# Nanobody replacements at the strands of ribosomal protein bL21

A lone phenylalanine, set in a strand near an isoleucine and a tyrosine, marked this site on bL21, a large ribosomal subunit protein from Bacteria candidate phyla.

Target sequence: MSKYAIIETGGKQYRVEEGQPVITERLPDSQAGSKVAFDRVLVIGAEGKTKIGQPYVKGAKVSGTVAAEFKGEKIKVFKYKRKTRQARRRGHRQIYTKTLIQEIRG

Starting nanobody (VHH): QWQLVESGGGLVQAGGSLRLSCTASGFDLSSYFAGWYRQTAGNEREWVAFIFVTGNTAYADSVKGRFTISRDNAKNTVYLQMNSLKPEDTAVYYCAAWPAYGWDDTHWGQGTPVTVSS

Structure prediction before any mutation:
Amino acid sequence: MSKYAIIETGGKQYRVEEGQPVITERLPDSQAGSKVAFDRVLVIGAEGKTKIGQPYVKGAKVSGTVAAEFKGEKIKVFKYKRKTRQARRRGHRQIYTKTLIQEIRG
Amino acid sequence: QWQLVESGGGLVQAGGSLRLSCTASGFDLSSYFAGWYRQTAGNEREWVAFIFVTGNTAYADSVKGRFTISRDNAKNTVYLQMNSLKPEDTAVYYCAAWPAYGWDDTHWGQGTPVTVSS
């Protein structure tokens, strides 16, 4: 088990490790094969050492490659105040990005 | 029931080449992204190479230019061509596959040992 990081993107925090995928909410302007970098790194941990940002660890970067985008489970959208959108009863599915993490620098 | 089986490991002299194979059964590897890891005695398993569903690839810096990952979906198999081998490449090599979609678990093989003598 090598070093890990806690990154922030889209207002949420994710724990990442080199060589492992991470699933986040959709990353803007990315698609399968896109190279991505996460500059907002809150924590970098390695065996016996932890760097904690205030709020971000300066100079830190986590990089990876987008493996896929996918939709989550279907969620029915129910509108109590109006039942006028029968054509809109099809479910809503959150879009996620799966990214293979290649390097944690910092 | 799914399975990943690695083969092609063995003893080779420094500067030599080996080709590892990883064949999937019980699932269709074409909808997975796949990769190779290696582990030396007393150390954590480290990633070596990945191949994505789109066909693009990624390599760890320590093997870039020497190793090539590829796949043959018709044979449900992923390969690792290892050239210009060094004693530092001595490890047990593991195949892994992740589904492209969802949160499902990684599939791991049992590993194939590679020893590079100087």

Nothing here was measured: the structures were computed, and every outcome reflected a model's assessment of the predicted interface.

In the starting complex, the binder's CDR3 lay against target Phe70 and Lys98. Phenylalanines from CDR1 and CDR2 covered the surface around target Ala67 and Leu100, while framework residues reached target Met1, Gly19 and Gln102. Each step made replacements in the current lead, the best binder up to that point.

## Step 1: P99N/W103F

Binder Pro99 made a backbone hydrogen bond to target Lys98, and binder Trp103 rested against target Ile23, Phe70 and Tyr96. With asparagine and phenylalanine in their places, predicted affinity was higher, and this design became the current lead.

Both new residues kept those contacts. The smaller ring may have fitted the hydrophobic patch better, or removing proline may have relaxed the loop, but neither replacement was tested alone.

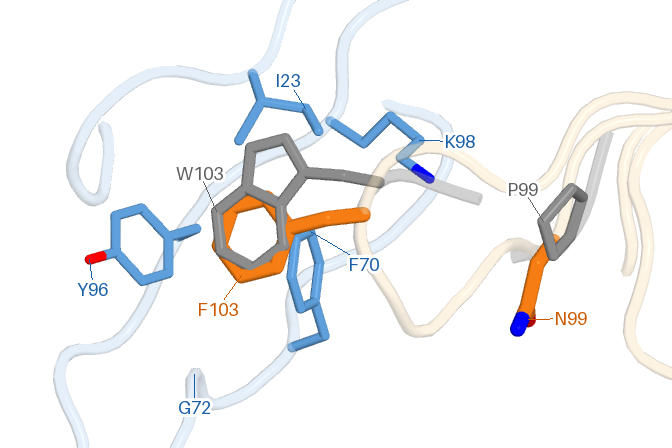
P99N/W103F beside target Ile23, Phe70, Tyr96 and Lys98, with old side chains gray, new ones orange and target residues blue. Only one of the repeated predictions is pictured each time, with dashes for its possible hydrogen bonds; only those that persist from model to model count as bonds in the text.

## Step 2: G102A

Binder Gly102, whose backbone also hydrogen-bonded to target Lys98, became alanine. Predicted affinity rose, and the replacement was carried forward.

Ala102 preserved the bond, and binder Phe33 gained contact with target Leu100. Alanine allows fewer backbone conformations than glycine, so it may have steadied the loop while adding little bulk.

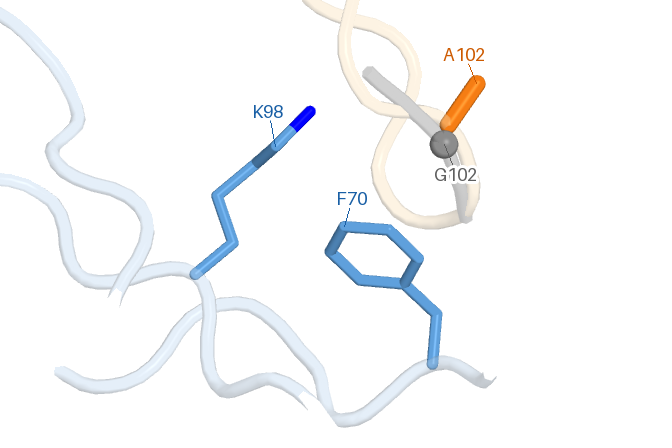
G102A with target Phe70 and Lys98.

## Step 3: N56Y/A102M

Tyrosine replaced binder Asn56, a CDR2 residue that grazed target Gly33, and methionine replaced binder Ala102, bonded through its backbone to target Lys98. The pair gave far lower predicted affinity and was dropped.

Tyr56 hydrogen-bonded to target Lys35 and leaned on target Thr65, and Met102 kept the backbone bond. Binder Glu44, however, lost a hydrogen bond to target Ser2. Either larger side chain could have shifted the binder enough to outweigh the added contacts.

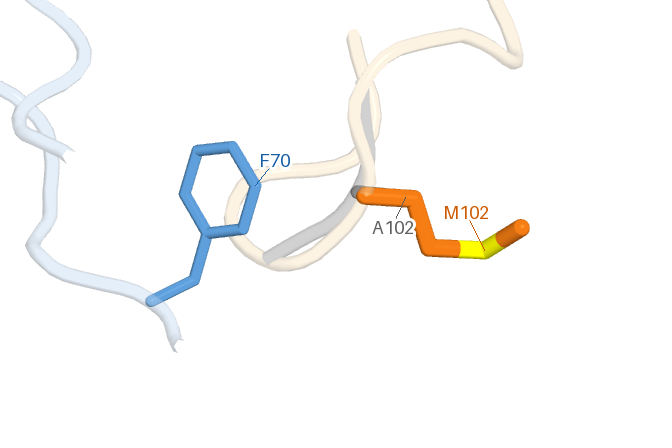
A102M next to target Phe70.

## Step 4: N56S/W98I

Binder Asn56, at the edge of target Gly33, became serine, and CDR3 Trp98, which lay against target Gln20 and Pro21, became isoleucine. Predicted affinity was lower, so the current lead stood.

Ser56 had no consistent partner, and Ile98 retained only target Pro21. Binder Phe33 lost target Pro21, and binder Glu44 lost its hydrogen bonds to target Met1 and Ser2. A broad ring at position 98 may have supported the neighbouring packing, although the serine could also have contributed.

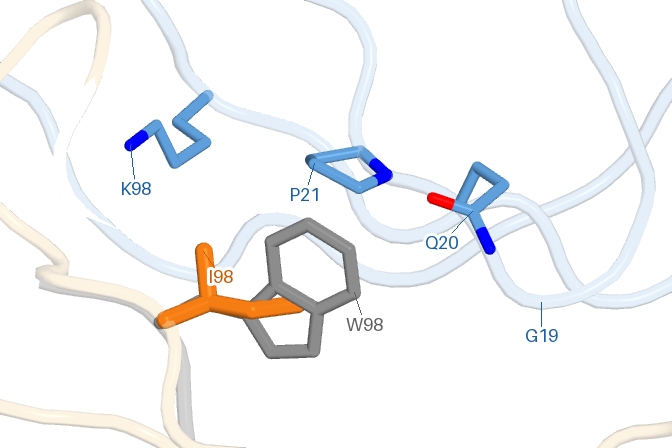
W98I with target Gly19, Gln20, Pro21 and Lys98.

## Step 5: W98Y/F103P

Tyrosine took the place of binder Trp98 over target Gln20 and Pro21. Proline replaced binder Phe103, which contacted target Ile23, Phe70, Gly72 and Tyr96. Predicted affinity fell sharply, and the variant was set aside.

Tyr98 stayed against target Pro21 and hydrogen-bonded to target Gln20, but Pro103 only brushed target Ile23, Phe70 and Lys98. Binder Trp47 traded target Glu18 for Leu100 and lost its bond to the target's Gln102 backbone. A plausible cause was proline, which could have uncovered the hydrophobic patch and bent the loop, though it was not isolated.

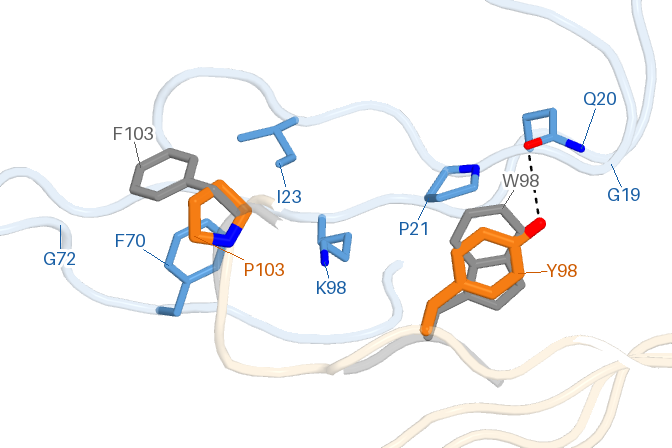
W98Y/F103P among target Gln20, Pro21, Ile23 and Phe70.

## Step 6: N56I

Binder Asn56, in marginal contact with target Gly33, was changed to isoleucine. This lowered predicted affinity, and asparagine stayed.

Ile56 touched Gly33 just as lightly, while binder Phe33 lost target Leu100. The local contacts did not explain the result. Possibly a branched, hydrophobic side chain suited this loop position poorly.

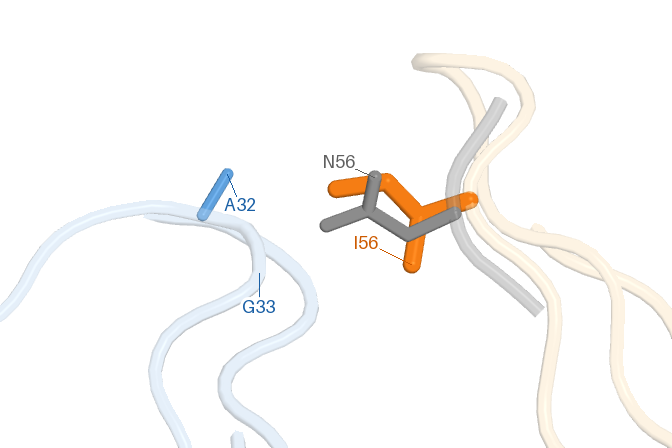
N56I near target Ala32 and Gly33.

## Step 7: F33Y/Y101T

In CDR1, Phe33 sat among target Pro21, Ala67, Lys98 and Leu100, and in CDR3, Tyr101 lay on target Ala68 and Phe70. Changing them to tyrosine and threonine left predicted affinity far lower, and neither was kept.

Tyr33 lost target Pro21, Thr101 lost target Ala68, and binder Glu44 no longer bonded to the target's Met1 backbone. The cost may have come from a hydroxyl in largely nonpolar surroundings, from reduced coverage at position 101, or from both.

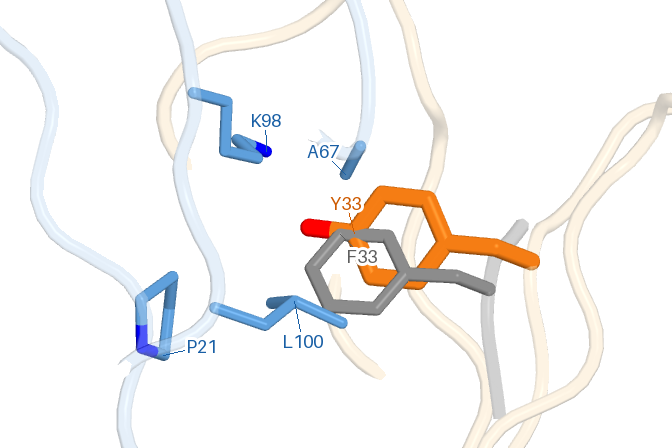
F33Y amid target Pro21, Ala67, Lys98 and Leu100.

## Step 8: F33D/Y101F

Binder Phe33, again starting from its seat on target Pro21, Ala67, Lys98 and Leu100, became aspartate. Binder Tyr101, on target Ala68 and Phe70, became phenylalanine. A large drop in predicted affinity left the current lead in place.

Asp33 made only faint contact with target Ala67 and Leu100, and Phe101 skimmed target Ala68, Glu69 and Phe70. Exchanging a ring for a short, charged group seemed the likelier cause, but both positions had loosened.

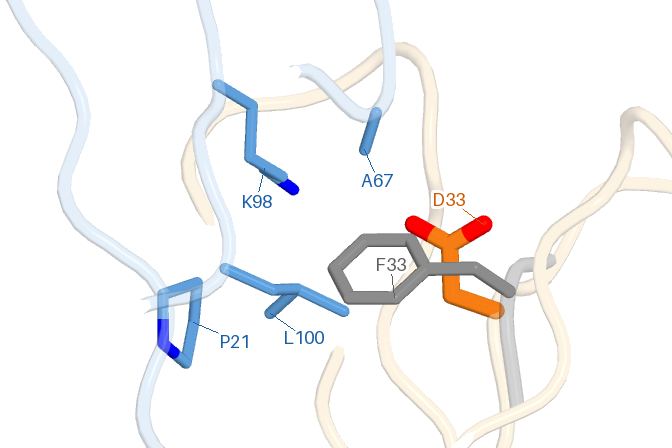
F33D with target Pro21, Ala67, Lys98 and Leu100.

## Step 9: N56K/F103P

Lysine replaced binder Asn56, just within reach of target Gly33, and proline replaced binder Phe103 on target Ile23, Phe70, Gly72 and Tyr96. Predicted affinity was much lower, and the pair was discarded.

Lys56 hydrogen-bonded to the Gly33 backbone, but Pro103 retained only target Phe70, which binder Tyr101 now lost. Both variants containing Pro103 had fared badly with different companions, suggesting that this patch needed a large side chain.

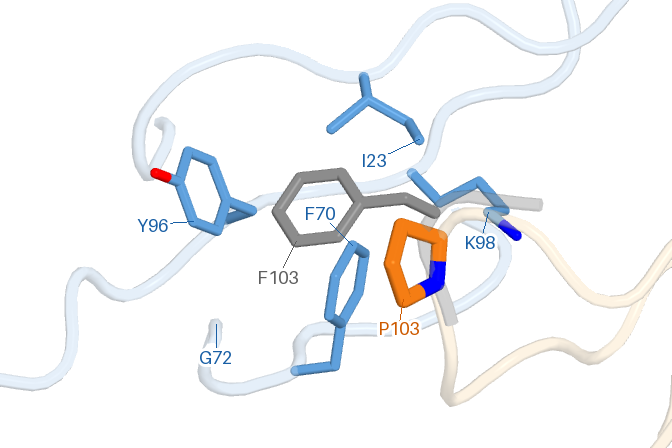
F103P against target Ile23, Phe70, Gly72 and Tyr96.

## Step 10: F50Y

CDR2 Phe50, resting on target Gly19 and Leu100, became tyrosine. That one hydroxyl made predicted affinity far lower, so phenylalanine remained.

Tyr50 kept both contacts and added a hydrogen bond to the Gly19 backbone, so the contacts offered no explanation. Burying a hydroxyl means stripping away its water, a cost the new bond may not have repaid.

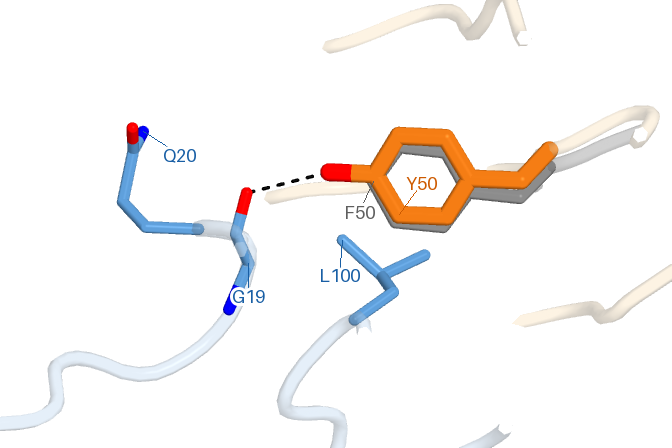
F50Y beside target Gly19, Gln20 and Leu100.

## Step 11: F52R/A100G

CDR2 Phe52, which covered target Thr65, Ala67 and Leu100, became arginine. CDR3 Ala100, in glancing contact with target Ala68, Phe70 and Lys98, became glycine. Predicted affinity dropped steeply, and the current lead was retained.

The binder could not be placed reliably, leaving no new contacts to interpret. A charge on a mostly nonpolar surface and a more flexible CDR3 were both possible causes.

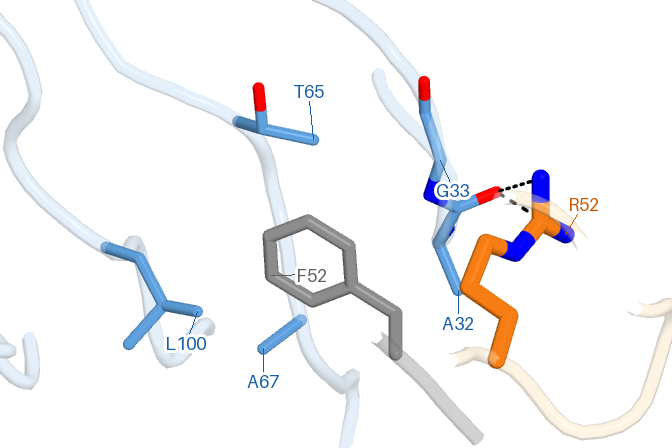
F52R with target Thr65, Ala67 and Leu100.

## Step 12: A58V/W98Y

Valine replaced CDR2 Ala58, which scarcely reached target Gln102, and tyrosine replaced binder Trp98 on target Gln20 and Pro21. The result was higher predicted affinity, and both replacements entered the current lead.

Val58 now sat against Gln102, and Tyr98 kept Pro21. Binder Phe33 lost target Leu100, and binder Phe50 lost target Gly19. Valine may have filled a small gap while tyrosine preserved a ring against the proline, but their shares could not be separated. Tyr98 was at least tolerated here, which pointed further toward binder Pro103 as the problem in step 5.

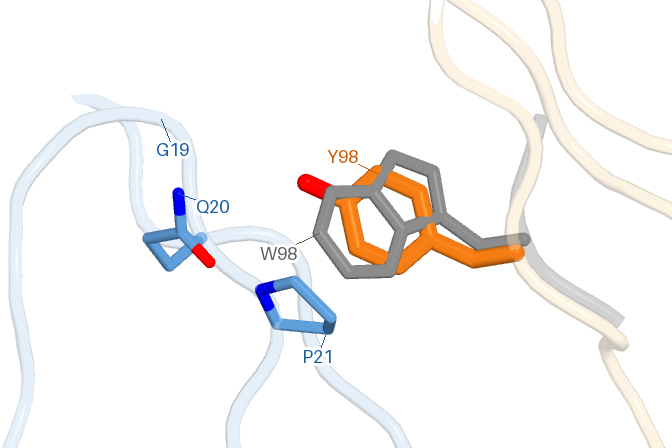
W98Y over target Gly19, Gln20 and Pro21.

## Step 13: A100I/F103L

Binder Ala100, lightly touching target Ala68, Phe70 and Lys98, became isoleucine. Binder Phe103, on target Ile23, Phe70, Gly72 and Tyr96, became leucine. Predicted affinity declined, and neither was adopted.

Ile100 settled against target Ala68, but Leu103 reached only target Ile23 and Phe70, and binder Tyr101 lost target Ala68 and Phe70. Isoleucine may have displaced its neighbour, and leucine may have been too small to span the patch.

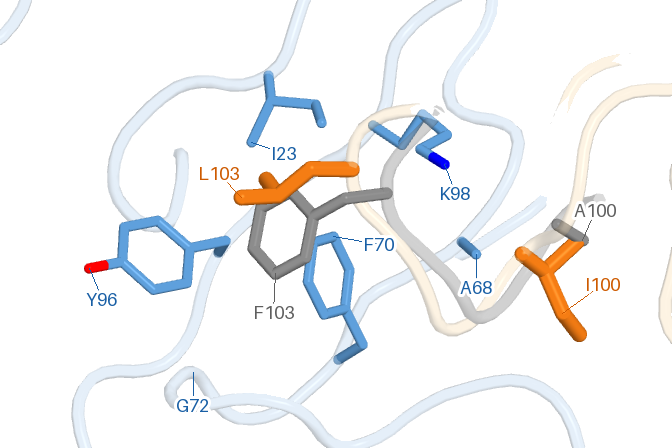
A100I/F103L with target Ile23, Ala68, Phe70 and Tyr96.

## Step 14: F33D

Aspartate alone replaced binder Phe33, which now contacted target Pro21, Ala67 and Lys98. Predicted affinity came out far below that of the current lead, which was kept.

Asp33 merely grazed Ala67 and Lys98. Binder Glu44 and Trp47 lost their bonds to the target backbone, and binder Tyr101 lost target Ala68. This isolated F33D as damaging and suggested that the ring helped seat the whole interface. The nearby target lysine apparently could not compensate for placing an acid there.

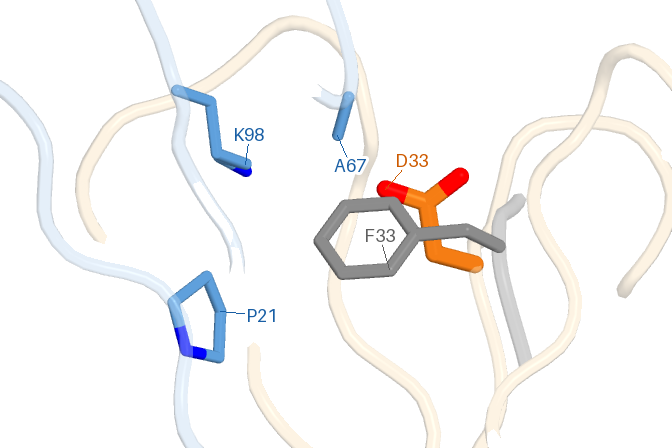
F33D facing target Pro21, Ala67 and Lys98.

## Step 15: N56G

Binder Asn56, still skimming target Gly33, was reduced to glycine. Predicted affinity was essentially unchanged, and the current lead kept asparagine.

Gly56 made no lasting contact with the target, so the asparagine side chain had probably contributed little. Glycine and asparagine both adopt turn conformations that isoleucine disfavors, which might explain the contrast with step 6.

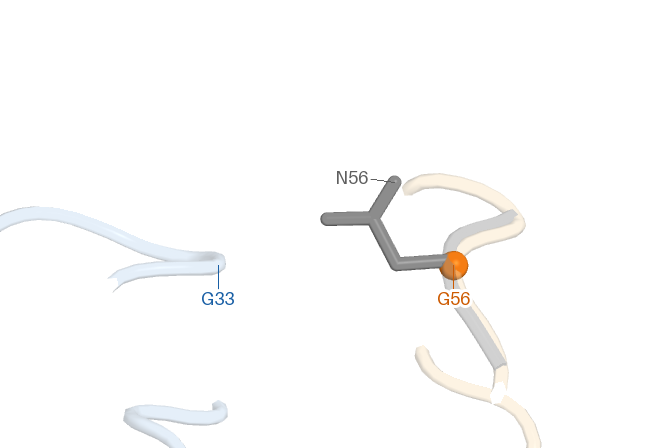
N56G near target Gly33.

## Step 16: F33Q/A100W

Glutamine replaced binder Phe33 on target Pro21, Ala67 and Lys98, and tryptophan replaced binder Ala100 at the fringe of target Ala68, Phe70 and Lys98. Together they gave far lower predicted affinity and were rejected.

No dependable binding arrangement emerged. Losing the Phe33 ring could have been enough, although tryptophan might also have crowded CDR3.

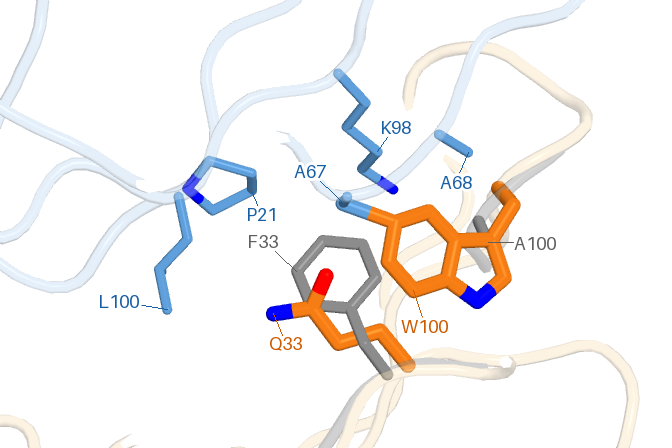
F33Q/A100W with target Pro21, Ala67, Ala68 and Lys98.

## Final design: A58V/W98Y/P99N/G102A/W103F

The best design came from step 12 and included the replacements from steps 1 and 2. Its predicted affinity was far higher than that of the starting nanobody, and its interface was modelled with confidence.

Final sequence: QWQLVESGGGLVQAGGSLRLSCTASGFDLSSYFAGWYRQTAGNEREWVAFIFVTGNTVYADSVKGRFTISRDNAKNTVYLQMNSLKPEDTAVYYCAAYNAYAFDDTHWGQGTPVTVSS

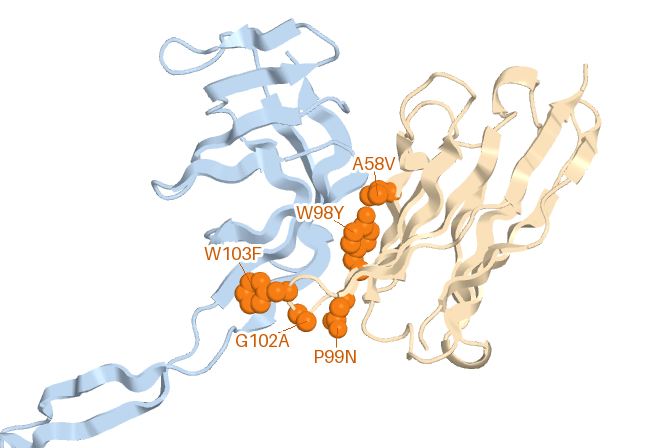
The final complex, with the target pale blue, the binder pale orange and side chains that differ from the start as orange spheres.

## What the target wanted from a binder

The predictions favored aromatic rings over the nonpolar parts of the target's strands. Binder Phe33 covered target Pro21, Ala67 and Lys98, binder Phe50 and Phe52 met target Leu100, and binder Phe103 spanned target Ile23, Phe70, Gly72 and Tyr96. Binder Tyr98 and Tyr101 added rings against target Pro21 and Phe70, respectively. Single replacements supported Phe33 and Phe50, whereas evidence for the others came from pairs.

Around these rings, the favored binder had a small alanine at 102, backbone hydrogen bonds from Asn99 and Ala102 to target Lys98, and Val58 against target Gln102. Framework Tyr37, Glu44 and Trp47 bonded to the target backbone but were never varied.

In the binder, the predictions disfavored aspartate at 33, a hydroxyl on the ring at 50 and isoleucine at 56. With less certainty, they also disfavored other polar groups at 33, arginine at 52, bulk at 100 or 102, and losing the ring at 98, 101 or 103. Overall, they favored preserving close nonpolar packing over adding hydrogen bonds.